A patch made of loops and short stretches of strand poses an awkward chemical problem: it mixes greasy side chains, charges and backbone groups, and a binder has to suit them all at once. Here the patch belongs to the ribosomal subunit interface protein from Vibrio, and the binder is a helical miniprotein of 76 residues. Every structure and every effect on binding below is computed, and none is measured.

The target sequence: MQITSMHVDITPSMKTLIEEKFAHIQGHFHSIDQEKCHIIYHESYRLFEVELTVHLDHEQLFTKKSNATFAIALQEATQAVLHSLEKHKTKLSTKHQNHHHNEPM

The starting binder: SLEEAVEEYTPELIKIMEKALEEEGEYNEAALDKIRAAVFELLKEKFKDDDEEDEMHAVYARLIDKMEARIKALNQ

The target presents Y45 in a loop, R46 and L47 on one strand, S66 and N67 on another, A68 and T69 in a further loop, and E76 on a helix. The binder meets them with its second and third helices. Each step makes one or more substitutions in the parent sequence, the best design up to that point.

Does I64N make the binder hold the target more poorly than the parent sequence does? Yes, predicted binding is far worse. The binder's I64, on helix 3, packs against the target's R46, and with asparagine there the complex no longer settles into a reliable arrangement. Arginine has a greasy stem beneath its charged tip, which a short polar amide probably covers poorly.

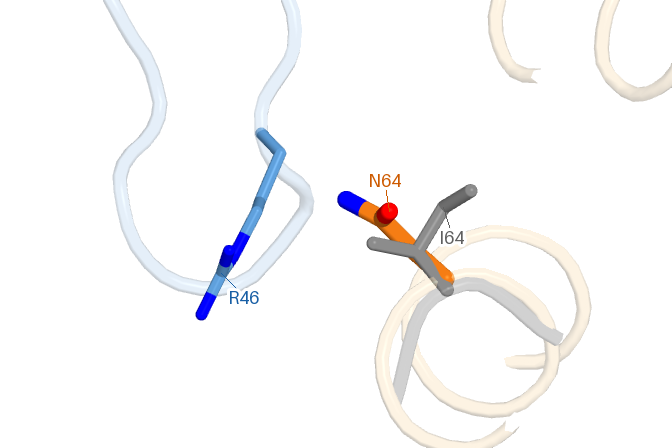
I64N beside the target's R46, with the old side chain in gray, the new one in orange and target residues in blue. Only one of the repeated predictions is pictured each time, with dashes for its possible hydrogen bonds; the discussion ignores those that don't recur across predictions.

True or false: combining H57V, A61M and E68W loosens binding. True, and by a wide margin in the prediction, which finds no dependable fit. In the parent, these helix 3 residues do separate jobs: H57 lies against the target's Y45 and L47, A61 rests on Y45, and E68 forms a salt bridge with R46. Losing a ring, crowding a tyrosine or removing a charge could each be responsible.

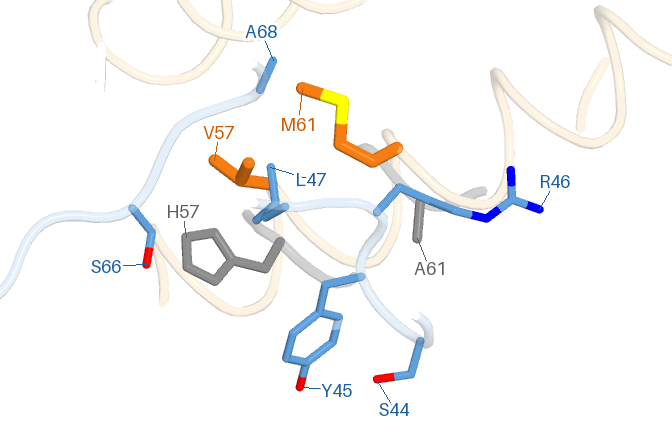
A61M and H57V laid onto the parent's pose, near the target's Y45, R46 and L47.

How would R36I, H57D and D65E change engagement with the target? They are predicted to weaken it severely, leaving the binder's placement uncertain. R36, on binder helix 2, only grazes the target's A68, while D65 pairs with the target's R46. Glutamate keeps that charge but lengthens its reach, and aspartate at 57 puts a charge where a ring met the target's Y45 and L47. The effects cannot be separated.

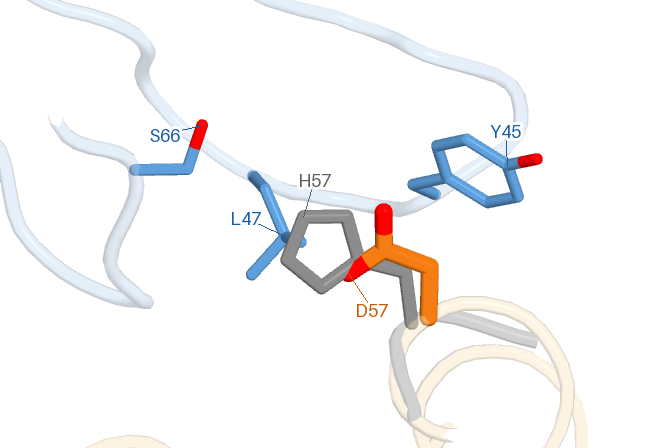
H57D superimposed on the parent's pose, with the target's Y45, L47 and S66.

If a variant with F40A and E68K were built, would it beat the parent? Probably not; it is expected to fall far short, and no convincing complex emerges. The binder's F40, on helix 2, spreads across the target's L47, S66, N67 and A68, an area alanine cannot cover. Lysine at binder position 68 also turns an attraction to the target's R46 into a likely repulsion.

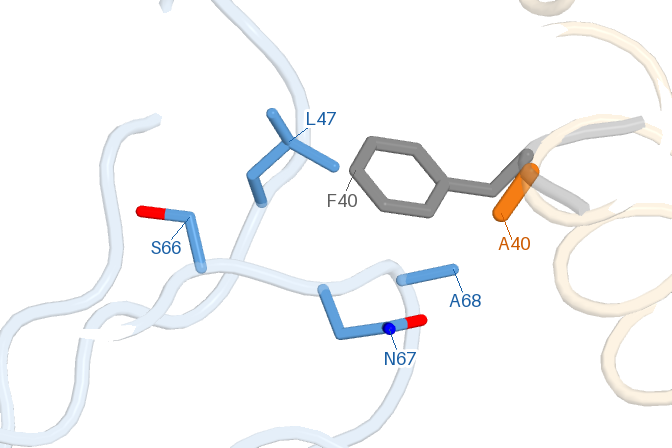
F40A placed on the parent's pose, facing the target's L47, S66, N67 and A68.

Would a colleague be justified in thinking that D54N, A61R and E68A together hurt binding? Yes, the modelled loss is large and the docking becomes unreliable. The binder's D54 only brushes the target's Y45, so the other substitutions are the likelier suspects. One wedges a long cation into the spot where alanine met Y45, close to the target's R46, and the other removes a salt bridge to that arginine.

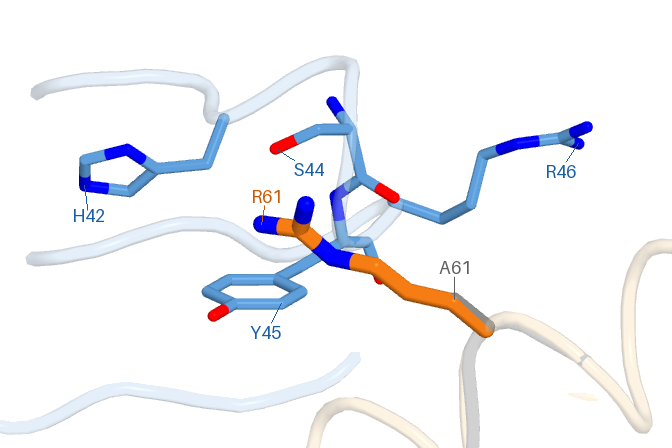
A61R overlaid on the parent's pose, near the target's H42, S44, Y45 and R46.

Is it true or false that R36Y with Y60D binds less tightly? True: the pair is computed to be much worse, with no well-defined binding position. The binder's Y60, on helix 3, packs against the target's R46, L47 and A68. Aspartate gives up that surface and brings a charge that is costly to bury, although the ring introduced at 36 may share the blame.

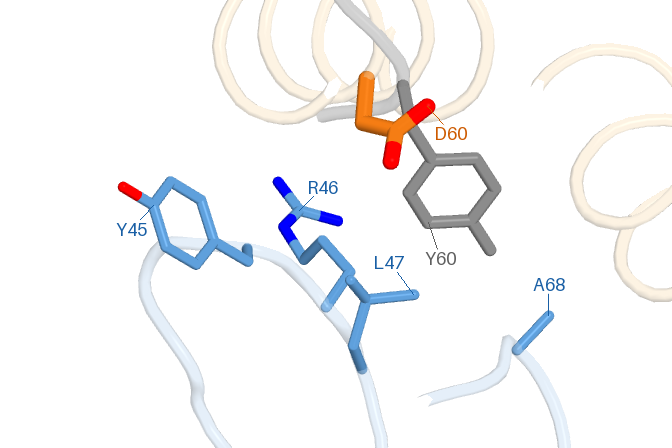
Y60D laid onto the parent's pose, with the target's Y45, R46, L47 and A68.

What does F40N do to engagement? It sharply weakens it in the prediction, and the binder has no clear seat on the target. This time the loss of the phenylalanine is tested alone. Asparagine might seem a reasonable neighbour for the target's polar S66 and N67, but the result suggests that covering L47 and the surface beside it matters more.

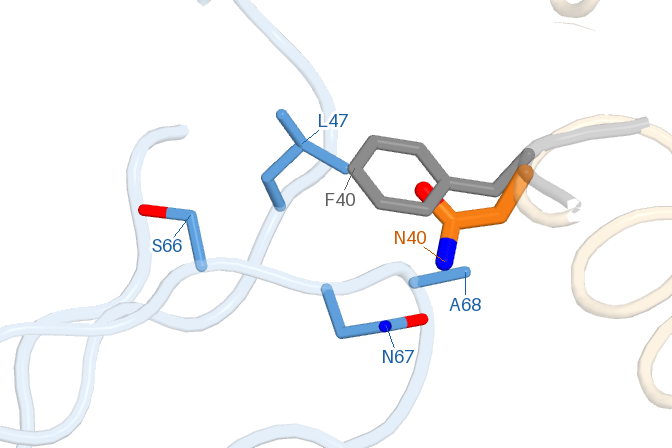
F40N on the parent's pose, beside the target's L47, S66, N67 and A68.

Would F40M outdo the parent? Probably not, since predicted binding again drops a long way and no trustworthy complex forms. Methionine keeps the greasy character of the binder's F40, so hydrophobicity alone seems insufficient. A flat, rigid ring of that size may fit against the target's L47 and N67 in a way that a flexible chain cannot.

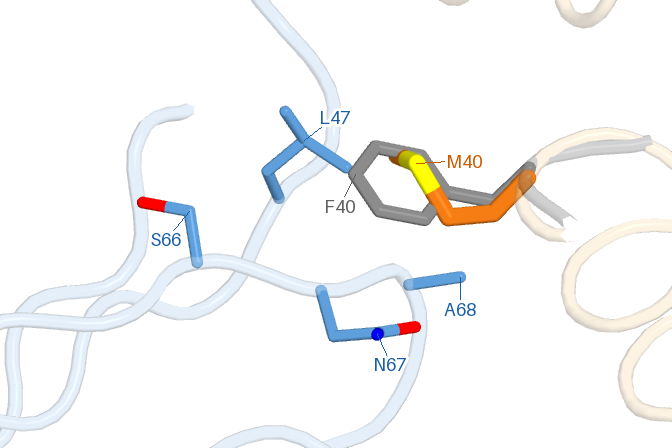
F40M superimposed on the parent's pose, with the target's L47, S66, N67 and A68.

Is a variant carrying D51G, A58K and Y60N a poorer binder? No, it is predicted to bind more strongly, and it becomes the parent sequence. Where Y60 packed against the target's R46, L47 and A68, N60 makes a hydrogen bond to the backbone of the target's Y45. The binder's D54 also gains a hydrogen bond to Y45. Position 58, on helix 3, skims that tyrosine before and after, and loop position 51 has no lasting target contact either way. Better polar anchoring of the target's loop is a plausible explanation, though no substitution can be credited alone.

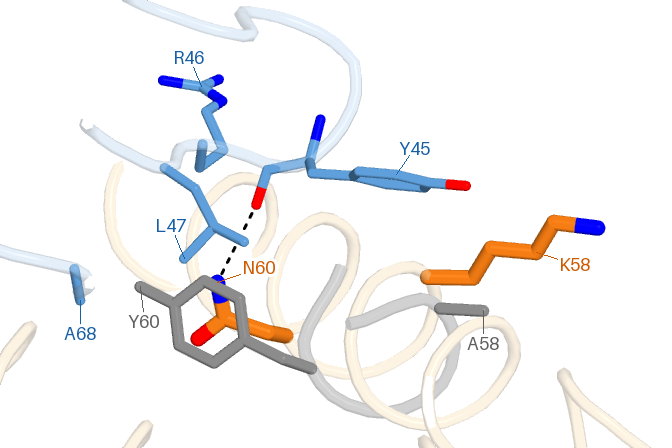
Y60N and A58K, with the target's Y45, R46, L47 and A68.

True or false: N60I binds less tightly than this new parent. True; the predicted decline is steep, and the binder's position becomes doubtful. Isoleucine is similar in size to asparagine, but its side chain cannot hydrogen bond to the backbone of the target's Y45. That supports a real role for the binder's amide.

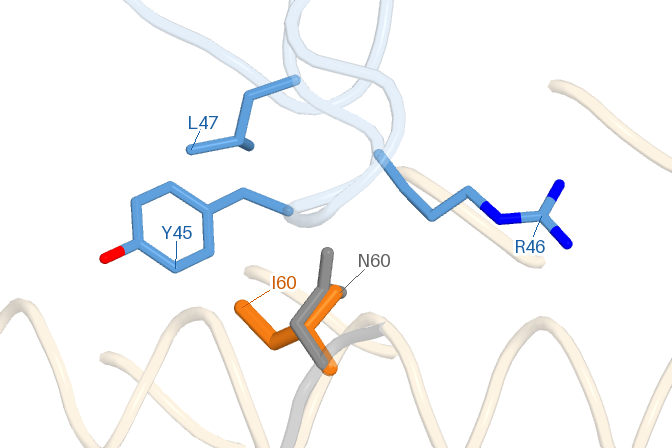
N60I laid onto the parent's pose, near the target's Y45, R46 and L47.

How does A61Y affect engagement? The computed effect is a heavy loss, with no credible docking. The binder's A61 already touches the target's Y45 with nothing more than a methyl group, so a whole aromatic ring probably has nowhere to go. Crowding would also fit the earlier variants with methionine and arginine here.

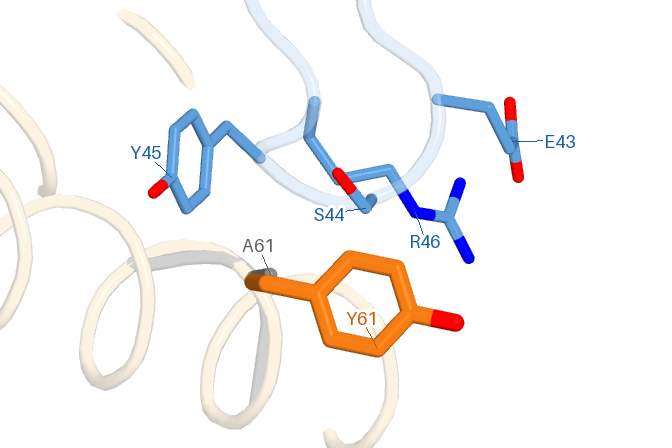
A61Y overlaid on the parent's pose, with the target's E43, S44, Y45 and R46.

Suppose H57Y were made: would it beat the parent? Most likely, yes. Predicted binding improves, and the substitution is carried forward. The binder's Y57 packs against the same target residues as histidine did, Y45 and L47, so the gain presumably comes from a larger ring covering them better. Valine and aspartate, each tried in combination, offered no ring at all.

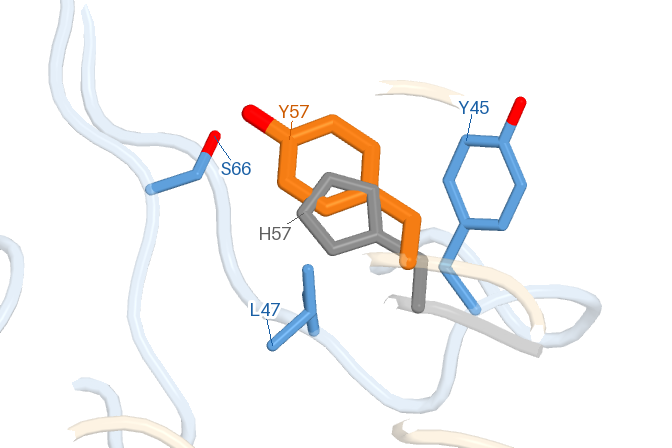
H57Y against the target's Y45, L47 and S66.

Would someone be justified in expecting weaker binding from D33E with I64E? Yes, the prediction is far worse. Position 33, on binder helix 2, touches the target's T69 with either acid. E64 still packs against the target's R46 and even adds a salt bridge, so the contacts alone do not explain the loss. Perhaps another acid beside the binder's D65 and E68 is a poor exchange for isoleucine's greasy surface.

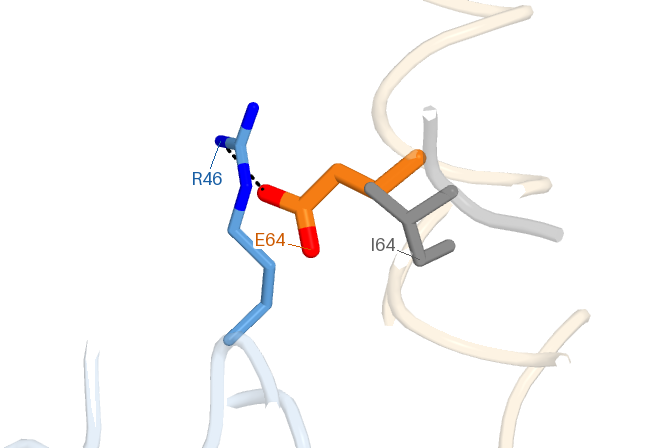
I64E next to the target's R46.

True or false: D33K, E41H and K44R together reduce binding. True, and the predicted reduction is large. On binder helix 2, H41 removes an acid that sat uncomfortably near the target's E76, but makes no stable contact itself, while R44 keeps the salt bridge K44 made with E76. K33 retains only a glancing contact with the target's T69, and the binder shifts position. Tidier local charges apparently do not make up for the altered fit.

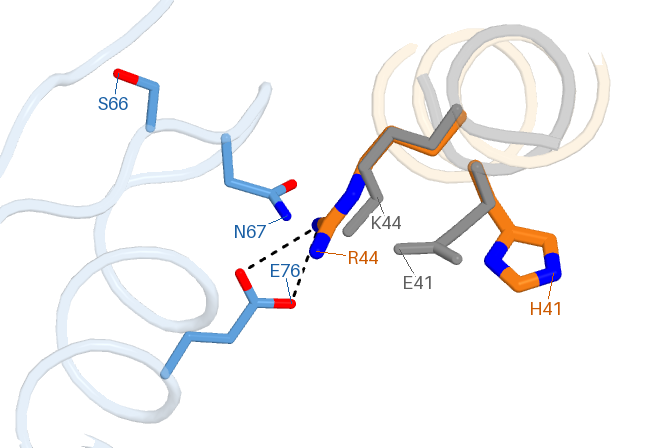
K44R and E41H, with the target's S66, N67 and E76.

What would N60W do to engagement? It is predicted to weaken it greatly, leaving no secure placement. The binder's N60 reaches the backbone of the target's Y45, and tryptophan is unlikely to reproduce that bond. Tyrosine was accommodated here in the starting design, so rings are not excluded outright, but this larger one may not fit the present interface.

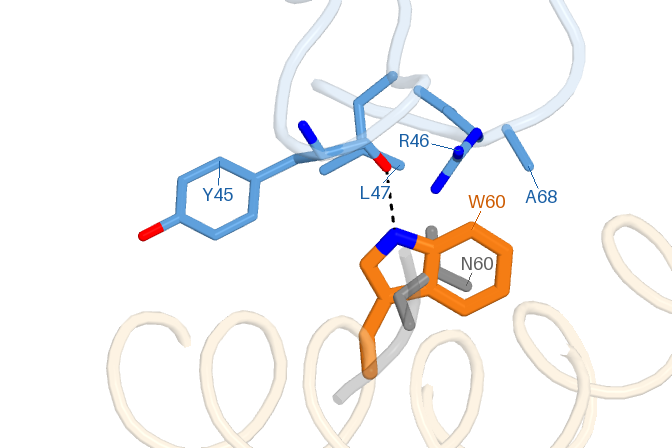
N60W placed on the parent's pose, near the target's Y45, R46, L47 and A68.

If built, would R36M surpass the parent? Probably not; it is expected to trail far behind, with no clearly defined complex. The binder's R36 makes only passing contact with the target's A68, which does little to explain so large an effect. The result does suggest that replacing R36 may have contributed to the earlier losses involving isoleucine and tyrosine there.

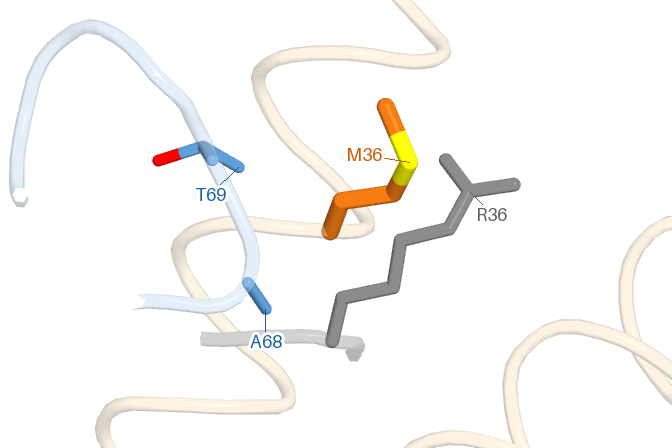
R36M laid onto the parent's pose, beside the target's A68 and T69.

Does E12Y with A61G bind more poorly than the parent? No, modelled binding is stronger, and both substitutions join the parent sequence. Position 12, on binder helix 1, has no persistent target contact before or after. At 61, alanine's packing against the target's Y45 gives way to a hydrogen bond between the two backbones. Glycine usually costs a helix some stability, but here it may let the target's loop come closer. That is the likelier source of the gain, although it is not tested alone.

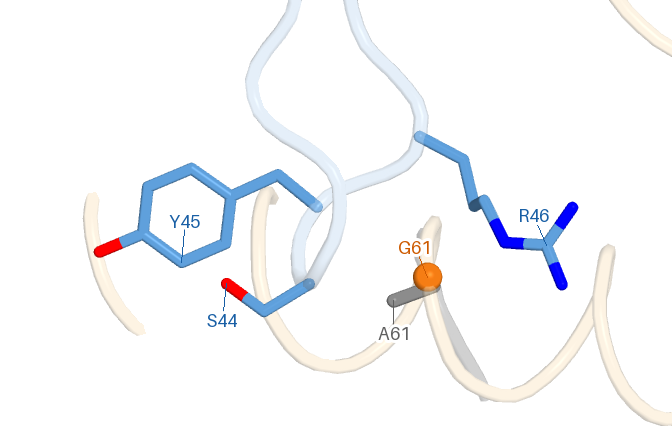
A61G, with the target's S44, Y45 and R46.

True or false: F40W with E41Q binds less tightly. True, far less tightly according to the prediction. The binder's F40 now packs against the target's L47 and N67, and tryptophan keeps both while reaching A68. Q41 removes the like charge near the target's E76 without forming a lasting contact. Both look helpful on paper, so the contacts leave the loss unexplained; the larger ring may simply fit less well.

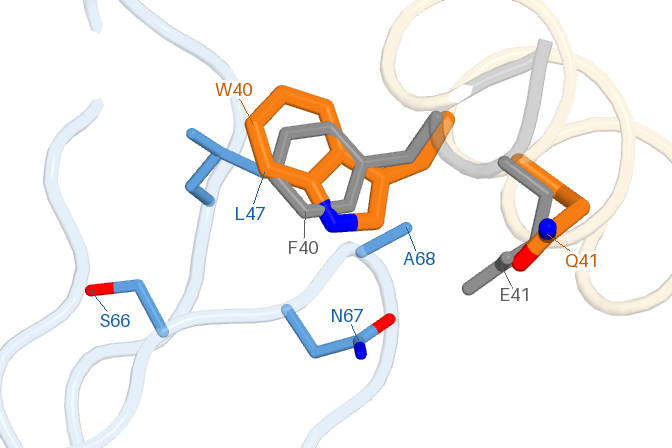
F40W and E41Q, with the target's L47, S66, N67 and A68.

How would R36V, I64E and E68N alter engagement? They are predicted to weaken it drastically, and the binder finds no settled position. Valine replaces the arginine that grazed the target's A68, while the target's R46 loses both its isoleucine neighbour and its salt bridge to the binder's E68. The acid introduced at 64 does not rescue the combination.

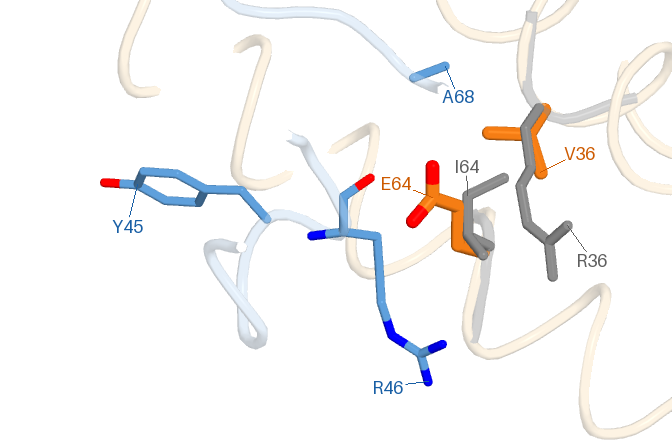
I64E and R36V superimposed on the parent's pose, with the target's Y45, R46 and A68.

The best design overall carries E12Y, D51G, H57Y, A58K, Y60N and A61G. It is predicted to bind far better than the starting binder, with a confidently modelled interface.

Its sequence: SLEEAVEEYTPYLIKIMEKALEEEGEYNEAALDKIRAAVFELLKEKFKDDGEEDEMYKVNGRLIDKMEARIKALNQ

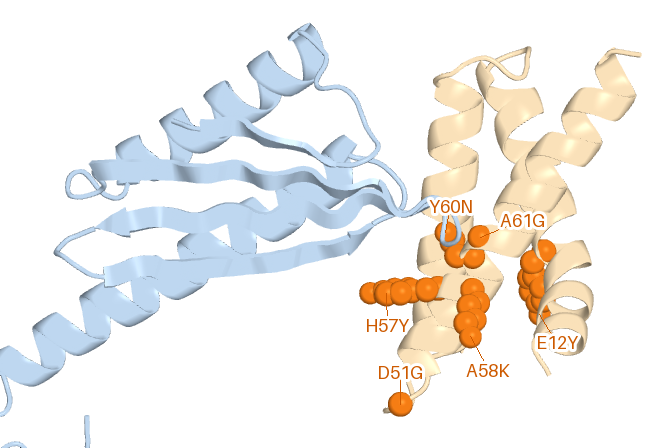
The whole final complex, with the target in pale blue, the binder in pale orange and side chains that differ from the start as orange spheres.

The predictions favor a binder that closely surrounds the target's Y45. That means an aromatic ring at binder position 57, preferably tyrosine, covering Y45 and L47; asparagine at 60 and glycine at 61 bonding to the Y45 backbone; and D54 and K58 adding a hydrogen bond and packing. For the target's R46, they favor a greasy isoleucine at binder position 64, with the acids D65 and E68 supplying salt bridges. On helix 2, the preferred binder keeps phenylalanine at 40 against the target's L47 and N67, D33 against T69, K44 paired with E76, and R36 despite its slight contact.

They disfavor bulk at binder position 61, isoleucine or tryptophan in place of N60, polar residues at 64 and every replacement tried for F40 or R36. Variants that remove the acid at 68 or neutralize E41 also fare badly, though always alongside other substitutions. At this site, close fit and backbone hydrogen bonds appear to count for more than extra bulk or an additional salt bridge.